The target is a nitroreductase from Pseudomonadota.

Target sequence: MTTTNGRTADHPVDLTFLKRWSPRAFDTAPIPDQELMTLFEAARWAPSAYNSQPWRFLYAHRDTPGWSTFLGLLNPFNQLWVQHASVLVVVLSARRMIPPGKDAAIDSPSHSLDTGAAWGYLALQAARMDIHAHAMVGFDFEAARRELGVPEDFAIECIIAIGRHGDPSSLPEPLRAREVPSPRRPIAELCAEGGFADLGPGARI

Starting nanobody, numbered sequentially along the chain: QVQLVETGGGLVQPGGSLRLSCTASGFINSKLLRTWYRQAPGKQRELVAVINYTGDYTNYTDSVRGRFTISRDNTKNMVYLQMNSLKPEDTAVYYCNVPSSSSWGQGTQVTVSS

In silico complex, binder last:
């Protein structure tokens, strides 16, 4: 029985899946650029349709000229805790792709899904290194596009705050009370053999 | 670097009022919050209040909600903290800050004592 972070797995899995969570308290220690590149390395090995690799990562280290621009993209609530992170990453995905053996681009139906897989790989690698990554959508998407020069054929998917876990007492309420690894729905609510009607009643929003 | 200077502290009786002021020199990205923190002896610095540039977003720690009001005057580049119904528990050094700033001013002492 796999147990860590107050989490117990219903089925045996690698401990890393239970260790990874999205804290908001950071200890303000810098993340060396080499360790950040290791996280991007893990991300780049994610699968994608036609190996199209739609993910792009724009980043800023805290205490560098770009930091205030990246932090200022966040809504006020997120600025309160993200200011202590070591790195901010704006995650993009290419909306179009050129399938193997073709000479023209088509719309990719899976660019966001594929980029989510890369985010997942990044987060798992971070957990193995005692680094935490917290993805959020609470930011100004239009400002991000304008200020970072993102072309229209790229979607802006999320912003990730990266850092090592710090003391939750540094967080204001209610953030402090929520600084615990979250539970998951039971397996029975998430998967079924058959059709949608075969999922349990907890499967609906 | 931005320099922030806090003023307006003092000694006051319980139930009294004070108004703190924050003067900034240097450029502050207008998308960043302006904040007040406080630190009592032997305690960690804690967030008290926040305000955005337009003033349409404010938030407060629970222990001061309804008693303290953060405000700003963008023409003077000033941020204020109006503190009403002061309690001994509000005794602390008060600091203003900007989320992207790693440096703190000297702060202003507020002492609430009967």
């Amino acid at each position: 029985m796999t147990t860590t972070n107050g989490r117990t797995a219903d089925h045996p899995v690698d401990l890393t899946f239970l260790k990874r969570w999205s804290p908001r308290a950071f200890d303000t220690a810098p993340i060396p650029d080499q360790e950040l590149m290791t996280l991007f390395e893990a991300a780049r090995w994610a699968p994608s349709a036609y190996n199209s690799q739609p993910w792009r990562f724009l980043y800023a280290h805290r205490d560098t000229p770009g930091w205030s621009t990246f932090l200022g993209l966040l809504n006020p609530f997120n600025q309160l805790w993200v200011q202590h992170a070591s790195v901010l990453v704006v995650v993009l995905s290419a909306r179009r792709m050129i399938p193997p053996g073709k000479d023209a681009a088509i719309d990719s139906p899976s660019h966001s899904l594929d980029t989510g897989a890369a985010w997942g790989y990044l987060a798992l690698q971070a957990a193995r290194m005692d680094i935490h990554a917290h993805a959020m959508v609470g930011f100004d998407f239009e400002a991000a596009r304008r200020e970072l020069g993102v072309p229209e054929d790229f979607a802006i998917e999320c912003i990730i705050a990266i850092g090592r876990h710090g003391d939750p007492s540094s967080l204001p309420e209610p953030l402090r009370a929520r600084e615990v690894p979250s539970p998951r729905r039971p397996i029975a609510e998430l998967c079924a053999e058959g059709g949608f009607a075969d999922l349990g009643p907890g499967a609906r929003i | 670097q931005v320099q922030l200077v806090e003023t307006g502290g003092g000694l006051v009786q319980p139930g009294g009022s004070l108004r703190l002021s924050c003067t900034a020199s240097g450029f502050i990205n207008s998308k960043l919050l302006r904040t007040w923190y406080r630190q009592a002896p032997g305690k960690q610095r804690e967030l008290v209040a926040v305000i955005n540039y337009t003033g349409d977003y404010t938030n407060y720690t629970d222990s001061v909600r309804g008693r303290f009001t953060i405000s700003r005057d963008n023409t003077k580049n000033m941020v204020y903290l109006q503190m009403n119904s002061l309690k001994p528990e509000d005794t602390a050094v008060y600091y203003c800050n900007v989320p992207s700033s790693s440096s703190w001013g000297q702060g202003t002492q507020v002492t609430v004592s009967s």

Every structure and binding outcome here is a prediction from a modelled interface, not a measurement.

Carrying N29S, K31H and L33M in the binder's CDR1, the modelled complex appeared less stable than the start. Neither design could be placed reliably on the target, so contacts could not explain the difference. The start remained the current lead.

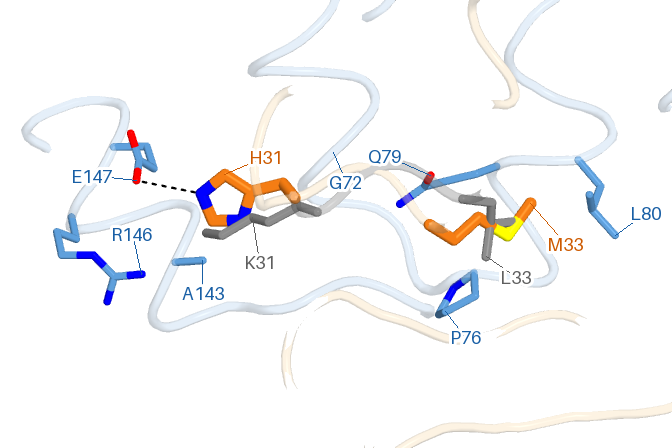
K31H and L33M near target G72, P76, Q79 and E147, with old side chains gray, new ones orange and target residues blue. In every panel, a dashed line is a polar contact in that particular model; only those that persist from model to model count as bonds in the text.

Under N29Y in CDR1, with P99F and S102L in CDR3, predicted binding was impaired. All three changes added bulk and nonpolar surface, but the binder's position remained uncertain, leaving no structural explanation.

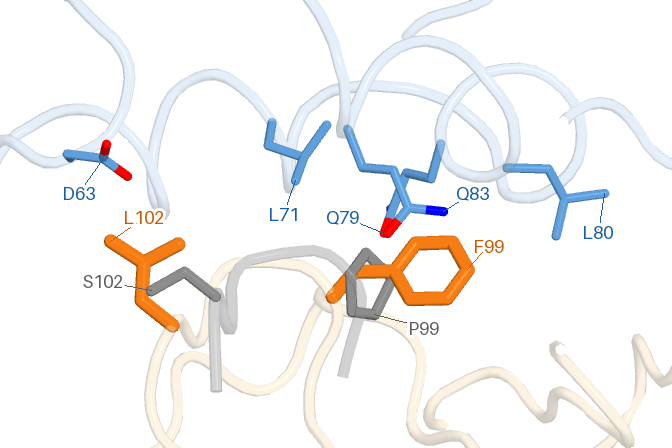
P99F and S102L with target D63, L71, Q79, L80 and Q83.

With K31R alone, predicted binding got better, and this variant became the current lead. Where the lysine design had no well-defined placement, binder R31 lay against target G72 and A143, hydrogen-bonded to the G72 backbone and formed a salt bridge with E147, despite the nearby positive charge of target R146. Its own backbone bonded to target Q79. Since lysine is also positive, the benefit probably came from arginine's longer reach and its flat guanidinium group, which can donate several hydrogen bonds.

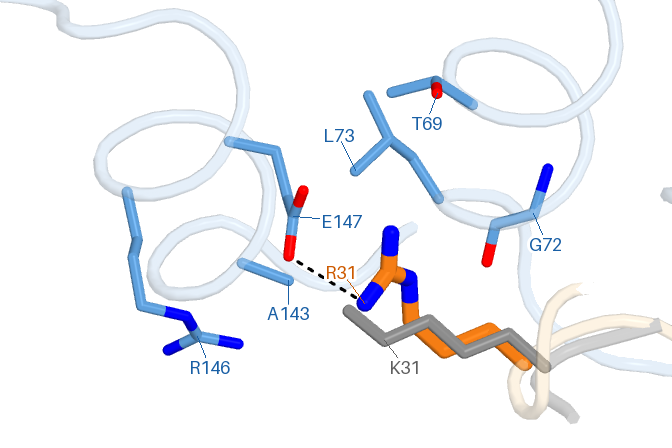
K31R with target G72, A143, R146 and E147.

Predicted affinity for L32Q, L33T and S100A was severely compromised. In the lead, binder L32 rested on target S68, L71 and G72, binder L33 on target P76, Q79 and L80, and binder S100 on target S68. The variant had no dependable binding geometry. Making two interface leucines polar plausibly removed hydrophobic anchors, although no change was tested separately.

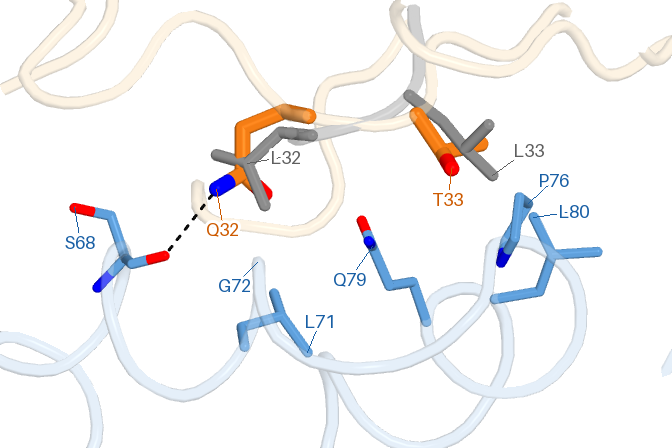
L32Q and L33T with target L71, G72, P76 and L80.

With R31W, S100L and S102Q, the modelled complex looked far less stable than the current lead. Tryptophan could not reproduce the arginine's salt bridge to target E147, and larger side chains replaced serines that had met target S68 and grazed D63. Lost charge or crowding could have been responsible, but the variant's placement was too uncertain to tell.

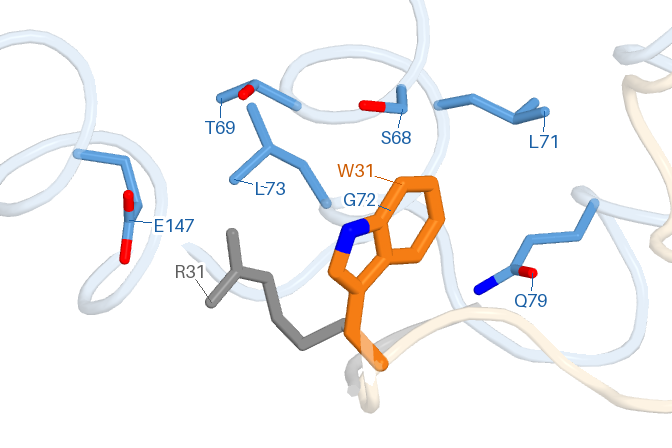
R31W laid onto the earlier design's pose, with target G72, Q79 and E147.

Computed binding under N29S, R31K and Y53H was greatly impaired. Binder N29 had only brushed target S68 and T69, and binder Y53 had no consistent partner. Suspicion therefore fell mainly on the return to lysine, especially as this variant, like the start, lacked a clear position on the target.

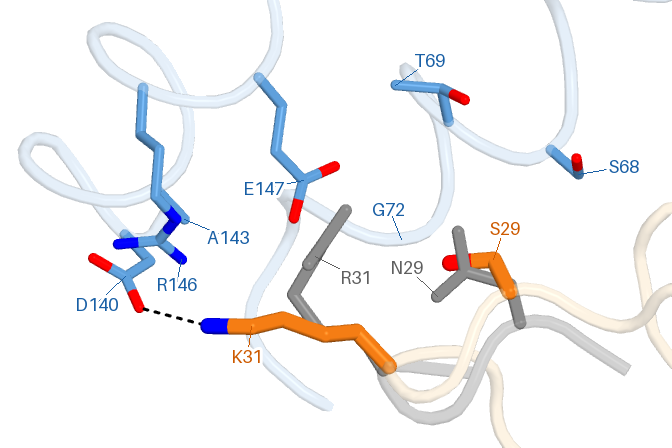
R31K and N29S with target S68, T69, G72 and E147.

When it came to N52D in CDR2, predicted binding stayed about where it was. The aspartate lay against target P76, where the asparagine had made no lasting contact, but it found no charged partner. Binder N29 moved onto target S68 while binder L32 lost target G72. These small shifts apparently balanced out, and the change was not kept.

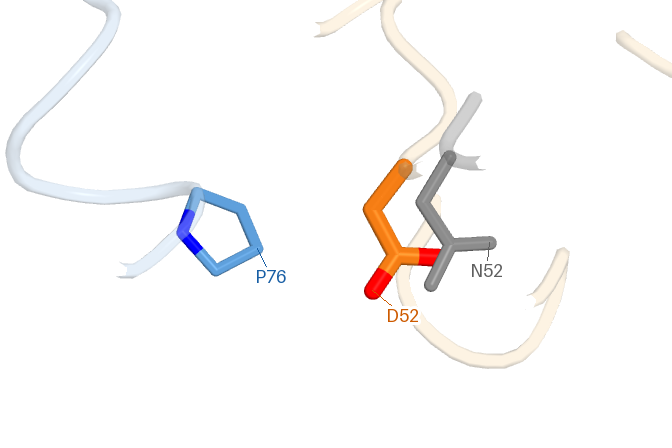
N52D with target P76.

Expected affinity for L33F was badly compromised. The leucine had fitted against target P76, Q79 and L80 while its backbone hydrogen-bonded to Q79. With phenylalanine, no reliable arrangement emerged. This single change suggested that hydrophobicity was not enough here: a broad, rigid ring probably could not fit where the branched leucine did.

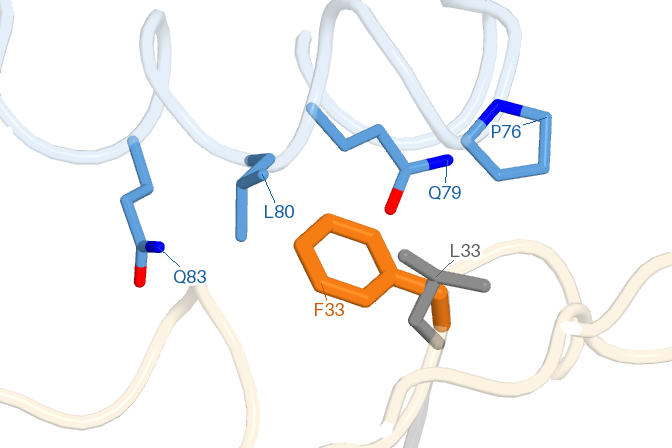
L33F with target P76, Q79, L80 and Q83.

Carrying I28T, R31I and L33I, the modelled complex appeared much less stable than the current lead. Binder I28 had no regular contact to lose. Isoleucine at 31, however, could supply neither the salt bridge to target E147 nor a side-chain hydrogen bond, and at 33 it moved the branch point closer to the backbone. Either might have mattered, and the variant gave no trustworthy geometry to separate them.

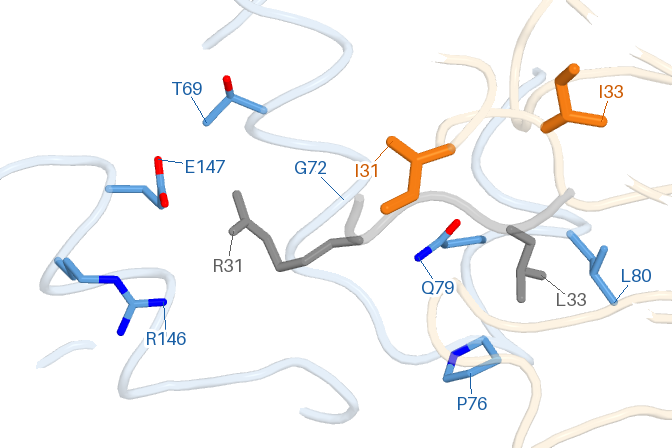
R31I and L33I laid onto the earlier design's pose, with target G72, P76, L80 and E147.

Under N52D and Y57F in CDR2, with P99I in CDR3, predicted binding was greatly improved, and all three joined R31 in the current lead. Binder Y57 had reached only target P76, whereas F57, lacking the hydroxyl, covered the nonpolar patch of P76, F77 and L80. Binder P99 had met only target Q83, while I99 also reached Q79. Binder D52 again touched target P76.

Elsewhere, binder N29 bonded to the target S68 backbone, binder N59 met target L80, and binder S100 traded target S68 for a hydrogen bond to W67. The salt bridge from binder R31 now went to target D140. Because N52D alone had been neutral, broader packing at 57 and 99 was the likelier source of the gain.

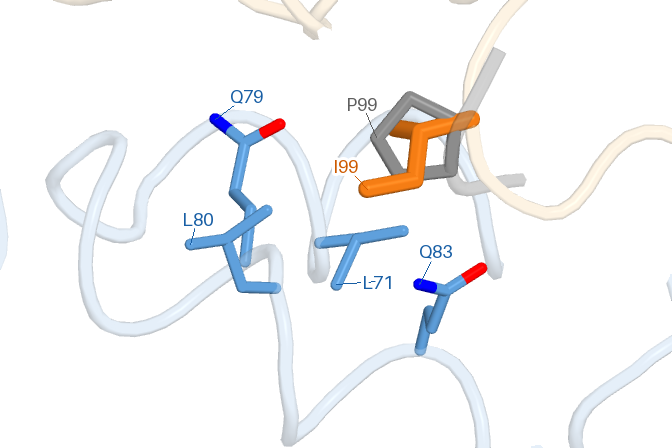
P99I with target L71, Q79, L80 and Q83.

With R31S, L32Y and D52H, predicted binding got much worse, and the binder no longer had a well-defined position. Serine was too short and lacked the charge to replace arginine's bridge to target D140. Tyrosine may have crowded the leucine's site on target S68, L71 and G72, while the effect of histidine beside target P76 remained unclear.

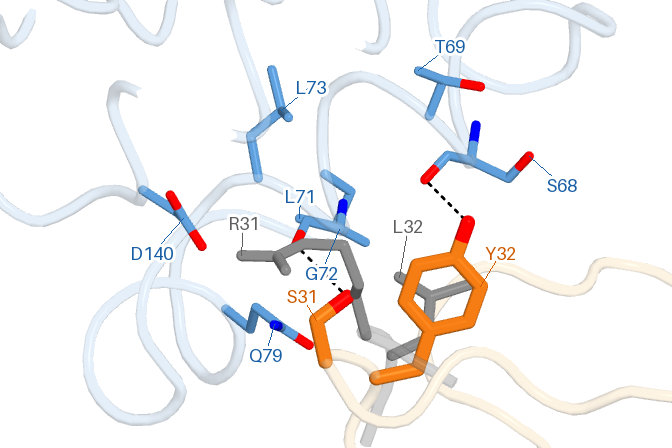
R31S and L32Y with target S68, L71, G72 and D140.

Predicted affinity for D52N, D56S and T58I, all in CDR2, was improved, making this variant the current lead. The restored N52 only skimmed target P76, and binder positions 56 and 58 had no persistent contacts before or after. Binder R31 switched its salt bridge from target D140 back to E147 and settled against A143, while the N29 hydrogen bond and N59 contact disappeared from the binder. Removing two negative charges may have acted indirectly, but local contacts did not explain the gain.

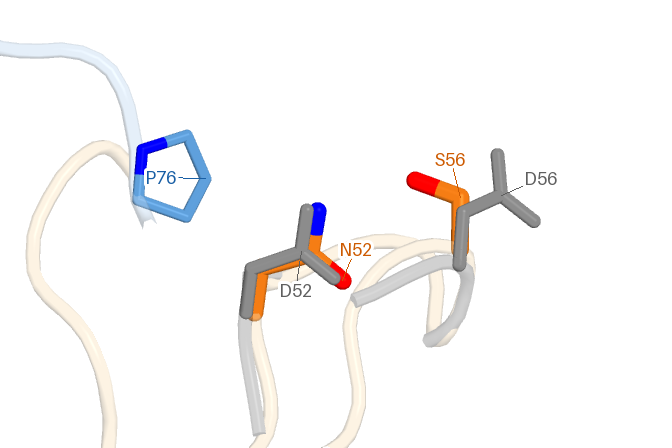
D52N and D56S with target P76.

With S30R, I99L and S100G, the modelled complex seemed less stable than the current lead. Binder position 30 found no stable partner with either residue. Leucine at 99 kept target Q79 and Q83 but missed L80, which isoleucine had reached in this lead. Glycine at 100 exchanged packing on target S68 for glancing contacts with W67, L71 and Q83. Binder S102 also lost its hydrogen bond to target D63. A looser CDR3 probably outweighed the bond that binder N29 regained to the target S68 backbone.

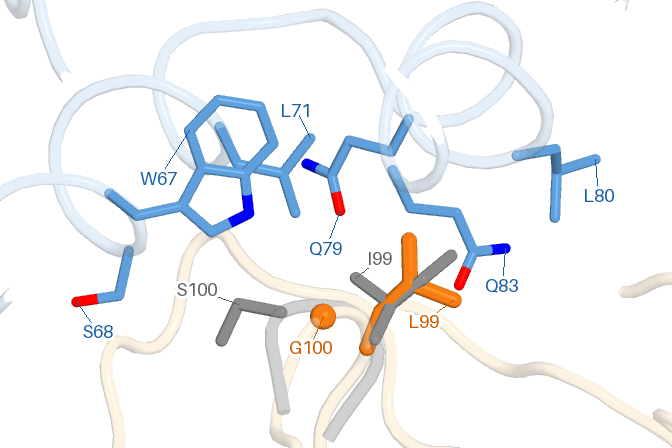
I99L and S100G with target S68, Q79, L80 and Q83.

Computed binding under L33N, F57I and S102N was strongly impaired. Binder N33 added a hydrogen bond to the target P76 backbone but lost L80. Binder I57 no longer held the target's P76, F77 and L80 patch, and binder N102 merely grazed target D63, to which serine had bonded. Binder R31 also swung from target E147 to D140, and binder Y37 lost its bond to target Q83. New polar contacts, including one from binder N29 to target S68, apparently could not repay these losses.

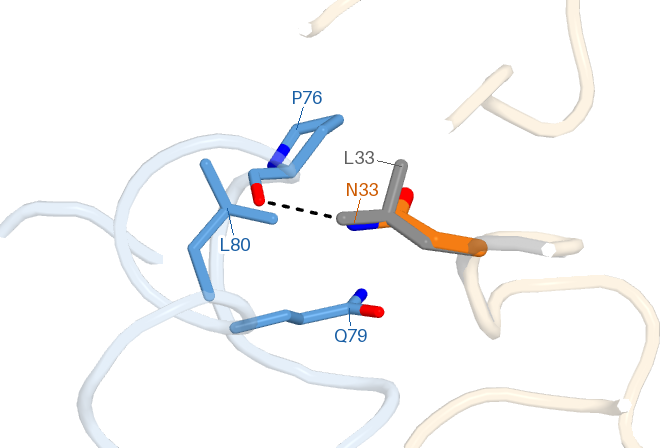
L33N with target P76, Q79 and L80.

When it came to the reversal I99P, predicted binding got far worse. Isoleucine had spanned target Q79, L80 and Q83, whereas proline retained only Q83, and binder R31 lost its packing against target A143 and E147. This isolated the value of I99, which probably came from covering more of the target helix, and perhaps from a backbone freer than proline allows.

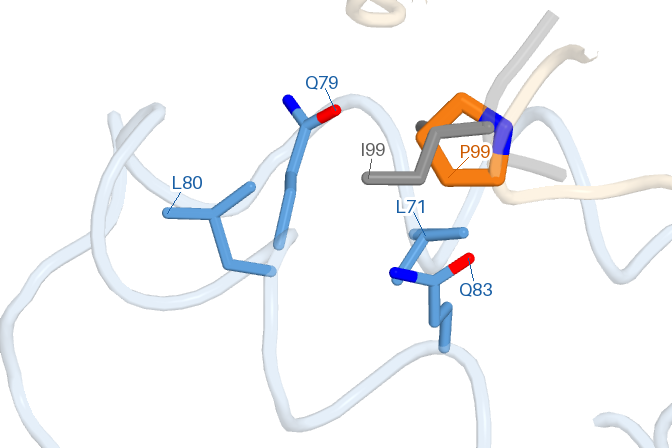
I99P with target L71, Q79, L80 and Q83.

Expected affinity for R31K, S100F and S102Y was heavily compromised. Binder K31 kept its contact with target G72 and its backbone bond to Q79, but lost the G72 hydrogen bond, the A143 contact and the E147 salt bridge while staying near positive R146. Binder F100 spread over target W67, S68 and L71, and binder Y102 leaned on target D63 without serine's hydrogen bond. The added aromatic contact apparently did not replace the lost polar interactions, though the changes were not separated.

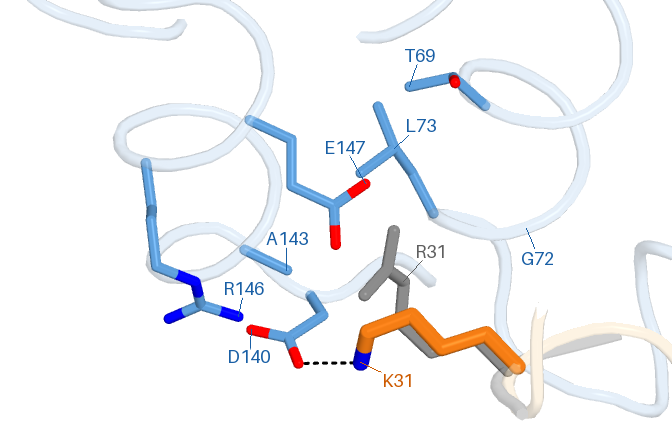
R31K with target G72, A143, R146 and E147.

The best design overall carried K31R, D56S, Y57F, T58I and P99I, and was predicted to bind far better than the start, with a confidently modelled interface.

Final sequence: QVQLVETGGGLVQPGGSLRLSCTASGFINSRLLRTWYRQAPGKQRELVAVINYTGSFINYTDSVRGRFTISRDNTKNMVYLQMNSLKPEDTAVYYCNVISSSSWGQGTQVTVSS

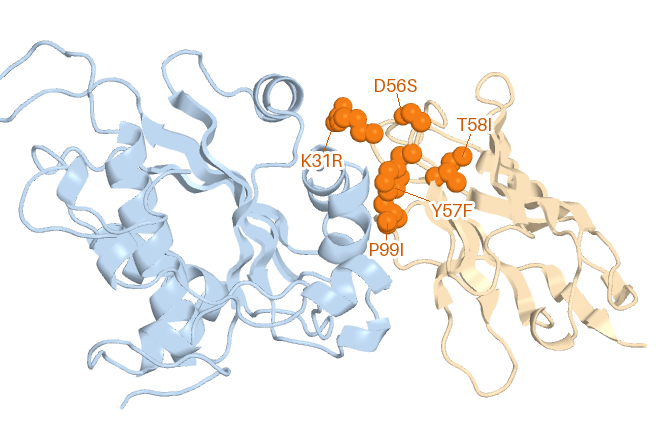
The final complex, with the target pale blue, the binder pale orange and side chains differing from the start as orange spheres.

Against this target, the predictions favored a well-fitted nonpolar center with specific polar contacts around it. In CDR1, they favored arginine at 31, bonding to the target G72 backbone and E147, followed by leucines at 32 and 33 against target L71 and G72 and against P76, Q79 and L80, respectively. The backbones of binder residues 31 and 33 both bonded to target Q79. Phenylalanine at 57 and isoleucine at 99 joined binder V50 around target L80. At the edges, binder Y37 in the framework bonded to target Q83, and small serines at binder positions 100 and 102 met target S68 and D63. Neutral residues at binder positions 52 and 56 accompanied a gain, though their role was unresolved.

The clearest things to avoid in the binder, according to the predictions, were lysine at 31, phenylalanine at 33 and proline at 99. Combined changes also argued, less conclusively, against other replacements for R31, polar residues at 32 or 33, losing the ring at 57, and bulky side chains at 100 and 102.